User: What surface does this antibody Fv cover on its target, a quercetin dioxygenase-like cupin family protein from Lonepinella?

Target sequence: MKKVLSLLAITTFALAHQAIAQESSPTTVKIETGTQAGKVLTEKGRVFVNQSGTVVHGFFKAGDKMKRHNHDGYELFFTVLKGKANIVLDDKETHPINAGEILYFNGKHFINADFPEETEVLISLIKE

Starting Fv: VH: EVQLVESGGGLVQPGGSLRLSCEASEILLRDYFMNWVRQAPGKGLEWVSIILISGGSYYADSVKGRFTISRDNSKNTMYLQMNSLRAEDTAVYYCARQDVTDELQFWGQGTLVTVSS VL: QSVLTQPPSVSAAPGQKVTISCSGSSSIIGSYGVSWYQQLPGTAPKLLIYDNKRTSSGIPDRFSGSKSGTSATLGITGLQTGDEADYYCGTEDIFTFTYVFGGGTKLTVL

Here is the predicted structure of the unmutated complex.
Amino acid sequence: MKKVLSLLAITTFALAHQAIAQESSPTTVKIETGTQAGKVLTEKGRVFVNQSGTVVHGFFKAGDKMKRHNHDGYELFFTVLKGKANIVLDDKETHPINAGEILYFNGKHFINADFPEETEVLISLIKE
Amino acid sequence: EVQLVESGGGLVQPGGSLRLSCEASEILLRDYFMNWVRQAPGKGLEWVSIILISGGSYYADSVKGRFTISRDNSKNTMYLQMNSLRAEDTAVYYCARQDVTDELQFWGQGTLVTVSS
Amino acid sequence: QSVLTQPPSVSAAPGQKVTISCSGSSSIIGSYGVSWYQQLPGTAPKLLIYDNKRTSSGIPDRFSGSKSGTSATLGITGLQTGDEADYYCGTEDIFTFTYVFGGGTKLTVL
């Protein structure tokens, strides 16, 4: 059958390619360090992802907002690196967070936020 | 070559349930964010759900509370449990692998779900 | 509303150039990458462009992408009859882990 033969050929090529070239295209950020123990992460967006969680490096312009949402099953560490975040939990609990500060909350709670100035954040989602 | 194969579509009455499957080859689903995207006949693409590598799940507002995404790593298979189905859930359902830069890089060929009395 | 807006259709003759726009709010388009998908009739979508301007593997360089402010643009030069398809922009809200597509644009090659 043409489909079966095509699948086998593609599968064999891909497996050989990955084994030989150490090449992968996962959604995870695979941090290749070579001979070094660490890597400096400078990109915006999801900078680390694995089975234990996700780390997001975020940027906001003055006046930006983060819409209401939650992250059930995670512990959240919301760090402001530069600027300021006005965080609201469950529509009522307000936390102004300045540069150098971290807000912890369980992901069952709903968050929304506004950013009165240009703000850089690091958000860690740690699986419970 | 990465392949994603959806199955489990069919005809179901309103209020019924179906479970869709997406089986992967050449990759381990546990290493990727995986998505369901649907397309009603003659309509555009609508994102439905995502499951993260860590197992967290997120949903479009139109399906929250009715649909559940899950993954069985031992079978290398992702699922979409669809309950309380409605006529507007009629669509081709695609599974899609999300790459690190948030794009949906690989897509299956889709499975048709028809919700009709 | 975080809806991505695309023109419903565009058309051009073979060999010509066309652009397809995608606009949304600054919180959706202005901050993070936009992807473009091609859907040929009766087939699954295929990634063309990601991160605003990066071409997916195997996609000819006559497909290009750009973003300015709250608008993203897909460009196609040297149009071929095989380019007749539906085209979608899409982006993720990396904080809420939700994804959104534009309404789609039907390209007709005359």

Model: It covers a face of strands and their adjoining loops. Every structure and outcome here is a computed prediction, with no assay behind it. Numbering runs sequentially along each chain; binder residues carry VH or VL, and the rest are the target's.

VL Phe95 in CDR-L3 lies against a hydrophobic patch of Val56, Gly58, Phe60, Met66 and Ile123. Nearby, VL Phe97 meets Arg46, Thr54, His71 and Leu125, and VL Glu92 forms a salt bridge with Arg46. CDR-H2 spans Val49 to Gln51 and reaches Tyr74. This design is the first incumbent, the running best against which each variant is compared.

User: What happens with VH arginine 30 to tyrosine, tyrosine 58 to phenylalanine and aspartate 102 to tryptophan?

Model: Together they are expected to hurt. In CDR-H2, VH Phe58 still rests against His71 but lacks the hydroxyl that hydrogen-bonded to it, a plausible cost. VH Trp102 increases contact with Arg46, while VH position 30 only grazes Gln51 either way.

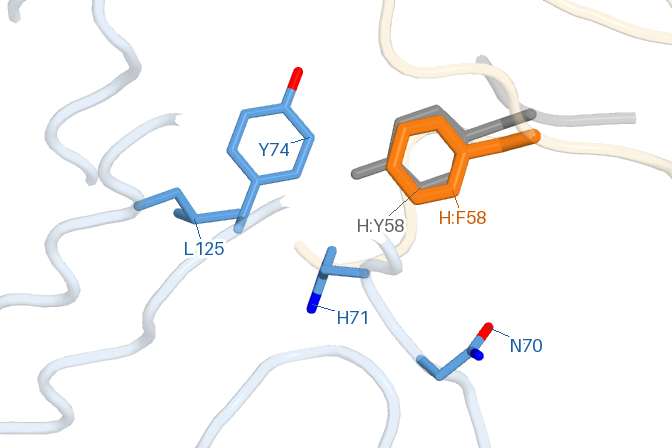
VH tyrosine 58 to phenylalanine near His71 and Tyr74, with the old side chain gray, the new orange and target residues blue. Here and below, any dashes link polar atoms that lie close in one sampled model; some don't hold up in repeat predictions, and the text doesn't count them.

User: How about VL tyrosine 32 to tryptophan, phenylalanine 97 to leucine and threonine 98 to alanine?

Model: This variant is predicted to bind much more weakly, and it cannot be placed reliably. VL Tyr32 on Lys44 and the broadly engaged VL Phe97 seem likelier losses than VL Thr98, which only brushes Lys67, but their effects cannot be separated.

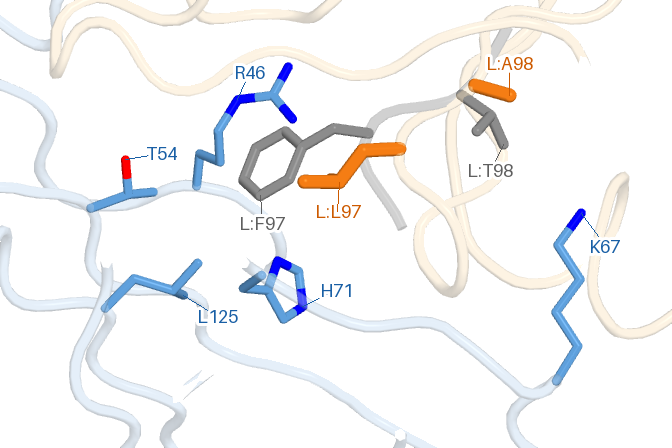
VL phenylalanine 97 to leucine and threonine 98 to alanine, laid onto the earlier pose near Arg46, Lys67 and His71.

User: And VH arginine 97 to proline?

Model: Predicted binding is about unchanged, so the incumbent stays. Neither residue at this CDR-H3 position holds a steady contact. The pose shifts and VH Val100 gains contact with Val49 and a backbone hydrogen bond to Arg46, without evident benefit.

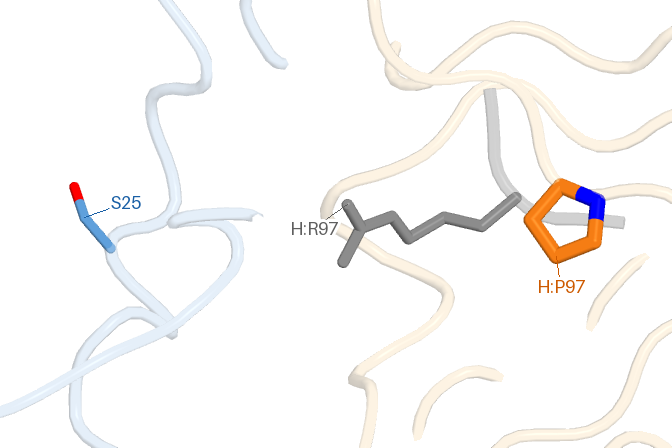
VH arginine 97 to proline, shown with Ser25.

User: What does VH phenylalanine 33 to leucine do?

Model: It is expected to help, and becomes the incumbent. In CDR-H1, the ring touches Arg46 and Val49; leucine keeps only Arg46, while VL Phe97 gains Val56. Perhaps a smaller hydrophobic side chain lets the neighboring loop seat better.

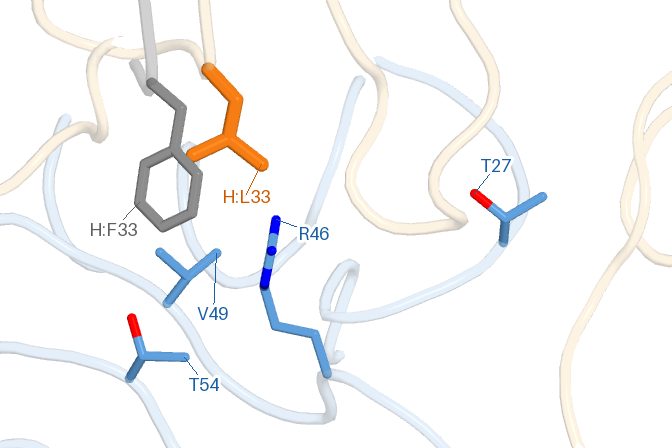
VH phenylalanine 33 to leucine beside Arg46 and Val49.

User: What about VH serine 54 to asparagine, with VL isoleucine 94 to proline and phenylalanine 97 to asparagine?

Model: Much weaker binding is predicted, with no trustworthy pose. In the incumbent, VH Ser54 hydrogen-bonds to Tyr74, VL Ile94 covers Gly45 and Val56, and VL Phe97 reaches Val56 and Leu125. Asparagine probably suits that greasy spot poorly, and proline may distort CDR-L3.

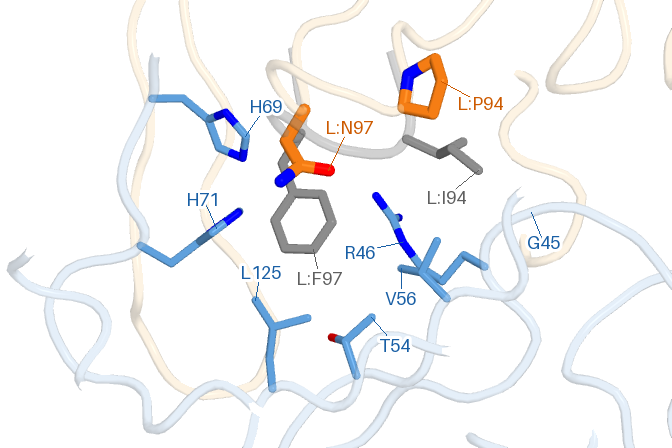
VL phenylalanine 97 to asparagine and isoleucine 94 to proline, laid onto the earlier pose near Gly45, Val56 and Leu125.

User: How do VH leucine 28 to phenylalanine, aspartate 31 to tyrosine and leucine 33 to glycine fare?

Model: These CDR-H1 replacements are expected to hurt. VH Phe28 newly skims Ser25, and VH Tyr31 leans on Thr27 where aspartate grazed Gln51. VH Gly33 loses Arg46, suggesting that this position still needs some side chain.

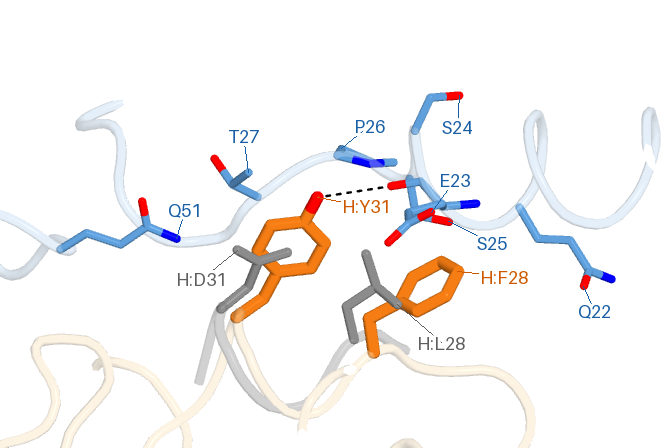
VH aspartate 31 to tyrosine and leucine 28 to phenylalanine near Ser25, Thr27 and Gln51.

User: And VH leucine 52 to aspartate and valine 100 to alanine, with VL isoleucine 94 to valine?

Model: The variant is predicted to bind more tightly and takes over as incumbent. In CDR-H2, VH Leu52 hardly reaches Thr54 and Tyr74, whereas aspartate forms a salt bridge with Arg46. VH Ala100 keeps Val29 but drops Thr28, and VL Val94 keeps Gly45 but drops Val56. In the shifted pose, VL Phe97 regains Arg46. The charge pairing is an attractive explanation, though it is not isolated.

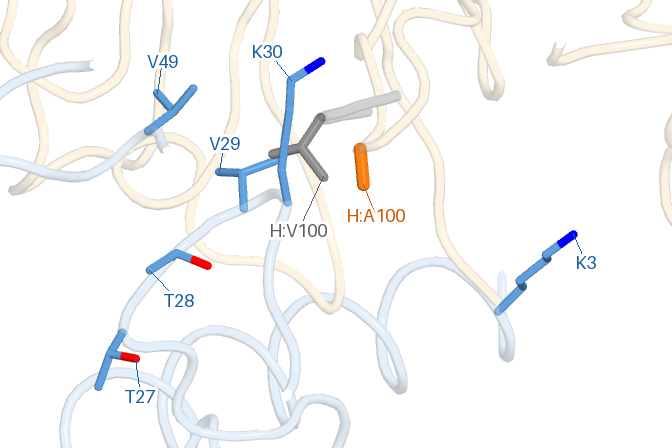
VH valine 100 to alanine beside Thr28 and Val29.

User: What follows from VH aspartate 52 to tyrosine and isoleucine 53 to tyrosine?

Model: The pair is expected to hurt. VH Tyr52 touches Val49 but trades the Arg46 salt bridge for a hydrogen bond. VH Tyr53 keeps Val49 to Gln51 and loses Val29. The pose moves, costing VH Ser54 its packing and VH Gly56 its hydrogen bond with Tyr74, so two rings may crowd this loop.

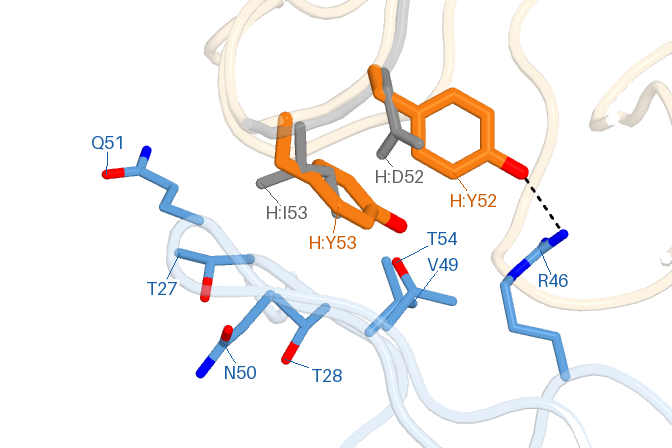
VH isoleucine 53 to tyrosine and aspartate 52 to tyrosine near Arg46, Val49 and Gln51.

User: How about VH serine 54 to lysine, with VL serine 26 to tyrosine and tyrosine 32 to asparagine?

Model: Predicted binding is far weaker. VH Lys54 gives up the Tyr74 hydrogen bond and lies against Lys127, a like charge. In CDR-L1, VL Tyr26 exchanges a hydrogen bond to Asp64 for one to Lys44 and covers Phe59 to Lys61. VL Asn32 loses tyrosine's hold on Lys44, Gly45 and the Phe59 backbone. The VH Asp52 salt bridge also breaks as the pose shifts, leaving several possible causes.

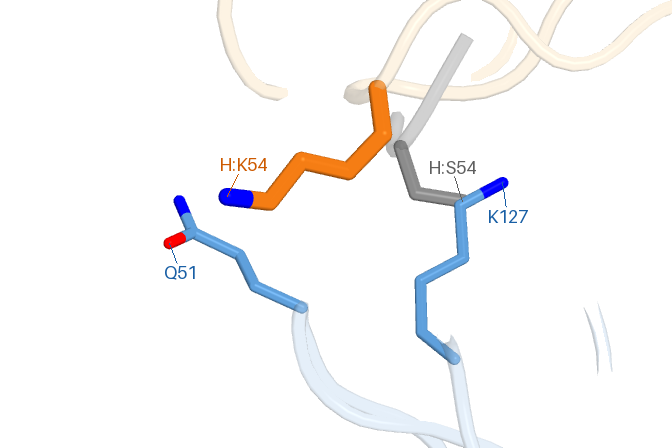
VH serine 54 to lysine near Gln51 and Lys127, with the old binder laid onto the new pose.

User: What of VH tyrosine 32 to arginine with VL phenylalanine 95 to valine?

Model: They are expected to hurt greatly. VH Arg32 gains Pro26 and a salt bridge with Glu23, where tyrosine now has no steady partner. VL Val95 keeps the backbone hydrogen bonds to His69 and His71, but touches only Met66 of the hydrophobic patch. Leaving that patch underfilled probably outweighs the new charge pair.

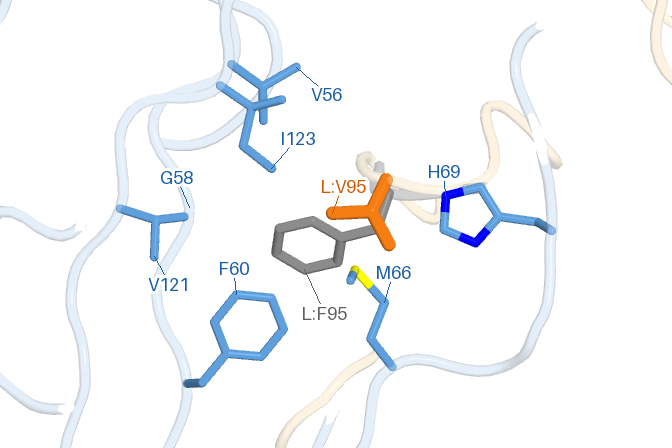
VL phenylalanine 95 to valine near Val56, Phe60, Met66 and Ile123.

User: And VL phenylalanine 95 to isoleucine with phenylalanine 97 to tryptophan?

Model: This variant is predicted to bind far more weakly. VL Ile95 retains Phe60 and Met66 but loses Val56, Gly58, Ile123 and the His69 hydrogen bond. VL Trp97 swaps Val56 for Tyr74, from which CDR-H2 partly withdraws. A branched aliphatic side chain seems a poor substitute for the flat ring of VL Phe95.

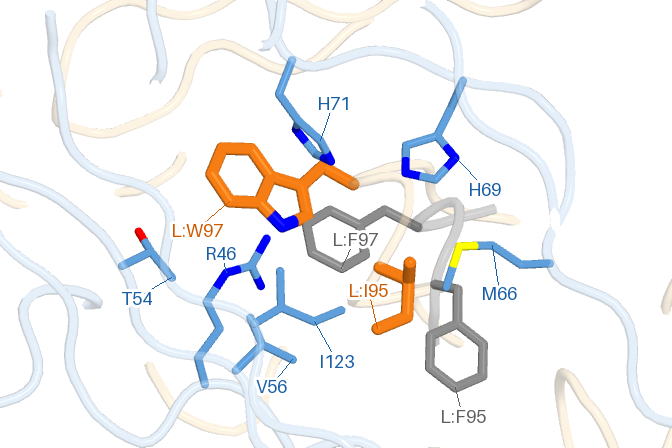
VL phenylalanine 95 to isoleucine and phenylalanine 97 to tryptophan near Val56, Met66 and His71.

User: What happens with VH glycine 56 to alanine and VL serine 27 to valine?

Model: Tighter binding is predicted, making this the incumbent. VH Ala56 rests on Tyr74 in place of glycine's backbone hydrogen bond. VL Val27 lies against Phe60 and Asp64, where serine only skirted Asp64 and Lys65. With the pose adjusted, VL Ser26 gains Lys61 and VH Leu33 leaves Arg46. Either small nonpolar addition could help by covering an aromatic surface.

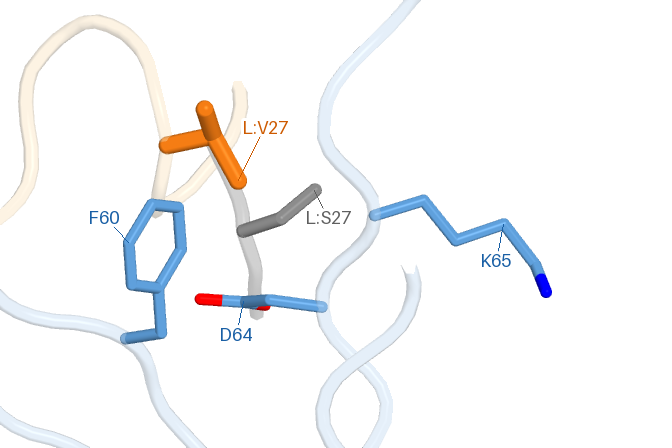
VL serine 27 to valine beside Phe60, Asp64 and Lys65.

User: How do VH arginine 30 to threonine and tyrosine 58 to tryptophan fare with VL tyrosine 50 to valine?

Model: They are expected to hurt badly. VH Trp58 keeps the His71 hydrogen bond and adds Tyr74, while VH position 30 and framework VL position 50 have no stable contacts before or after. The pose shifts and VH Asp52 loses Arg46, but the contacts do not readily explain so large a drop.

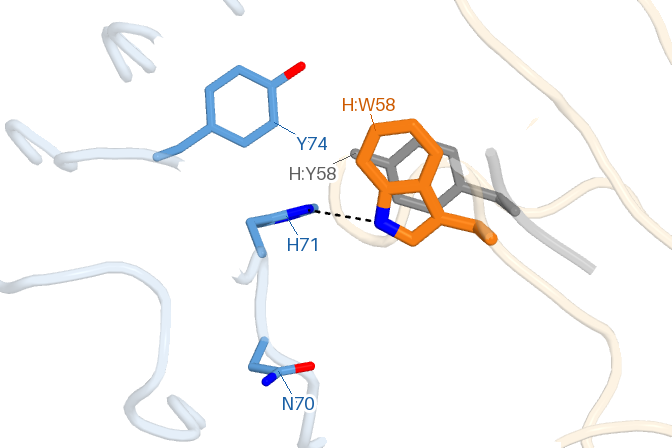
VH tyrosine 58 to tryptophan beside Asn70, His71 and Tyr74.

User: What does VL tyrosine 32 to phenylalanine do?

Model: It is predicted to bind more weakly. Removing just the hydroxyl eliminates this residue's hydrogen bond to the Phe59 backbone, and the ring leaves Lys44 and Gly45. VL Ser31 picks up a bond to that backbone, but the VH Asp52 salt bridge goes. The hydroxyl apparently anchors the ring and steadies the pose.

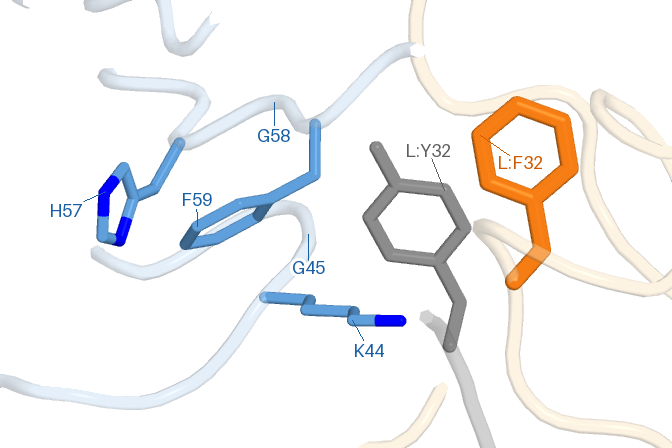
VL tyrosine 32 to phenylalanine near Lys44, Gly45 and Phe59.

User: And VH isoleucine 53 to leucine and aspartate 99 to glycine, with VL serine 31 to asparagine?

Model: The combination is expected to hurt. VH Leu53 adds Thr27, VH Gly99 drops faint contacts with Thr27 to Val29, and VL Asn31 adds hydrogen bonds to Gly45 and Phe59. However, Arg46 switches from VH Asp52 to VH Asp102, and VL Tyr32 loses Lys44. The new contacts may come at the expense of better ones.

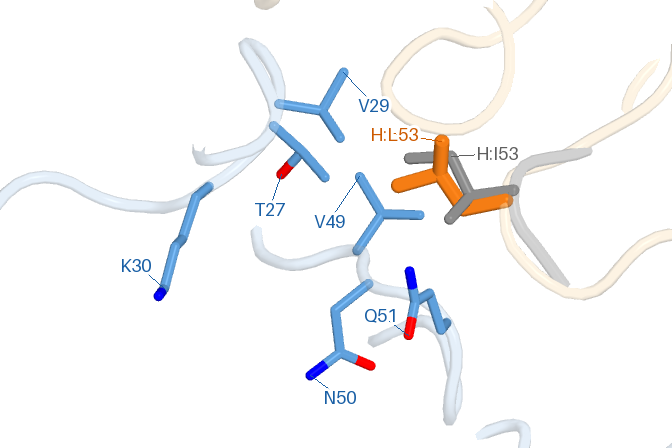
VH isoleucine 53 to leucine near Thr27, Val49 and Gln51.

User: What about VL tyrosine 32 to serine with phenylalanine 97 to tryptophan?

Model: Weaker binding is predicted. VL Ser32 has a hydroxyl but is presumably too short, and loses all of tyrosine's contacts. VL Trp97 again trades Val56 for Tyr74, and VH Ala56 loses Tyr74, perhaps displaced by the larger ring.

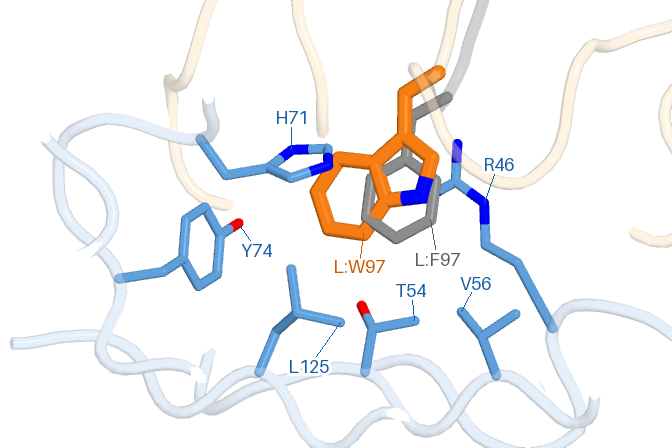
VL phenylalanine 97 to tryptophan near Arg46, Val56 and Tyr74.

User: Which design is best overall?

Model: The incumbent, carrying VH Leu33, Asp52, Ala56 and Ala100 with VL Val27 and Val94. It is predicted to bind far more tightly than the start, with a confidently modelled interface.

Final Fv: VH: EVQLVESGGGLVQPGGSLRLSCEASEILLRDYLMNWVRQAPGKGLEWVSIIDISGASYYADSVKGRFTISRDNSKNTMYLQMNSLRAEDTAVYYCARQDATDELQFWGQGTLVTVSS VL: QSVLTQPPSVSAAPGQKVTISCSGSSVIIGSYGVSWYQQLPGTAPKLLIYDNKRTSSGIPDRFSGSKSGTSATLGITGLQTGDEADYYCGTEDVFTFTYVFGGGTKLTVL

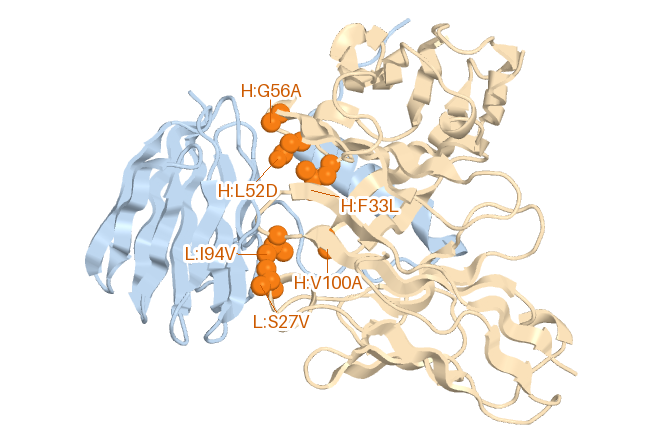
The whole final complex, with the target pale blue, the binder pale orange and side chains that differ from the start as orange spheres.

User: So what does this target want from a binder?

Model: The predictions favor phenylalanine at VL 95 to fill the hydrophobic patch, and at VL 97 to span Arg46, Val56 and Leu125. They favor acidic partners for Arg46, here VH Asp52 and VL Glu92. Hydroxyls suit VL Tyr32 at the Phe59 backbone, VH Tyr58 at His71 and VH Ser54 at Tyr74. Modest nonpolar side chains suit VH 33, 53 and 56 and VL 27.

They disfavor shrinking VL Phe95, replacing VL Phe97 or Tyr32, crowding CDR-H2 with larger rings, and putting lysine beside Lys127. Only VH Leu33 and VL Tyr32 have support from single replacements; the other preferences are inferred from combined changes or contacts. Extra contacts alone do not promise tighter predicted binding, especially when the pose shifts and VH Asp52 parts from Arg46.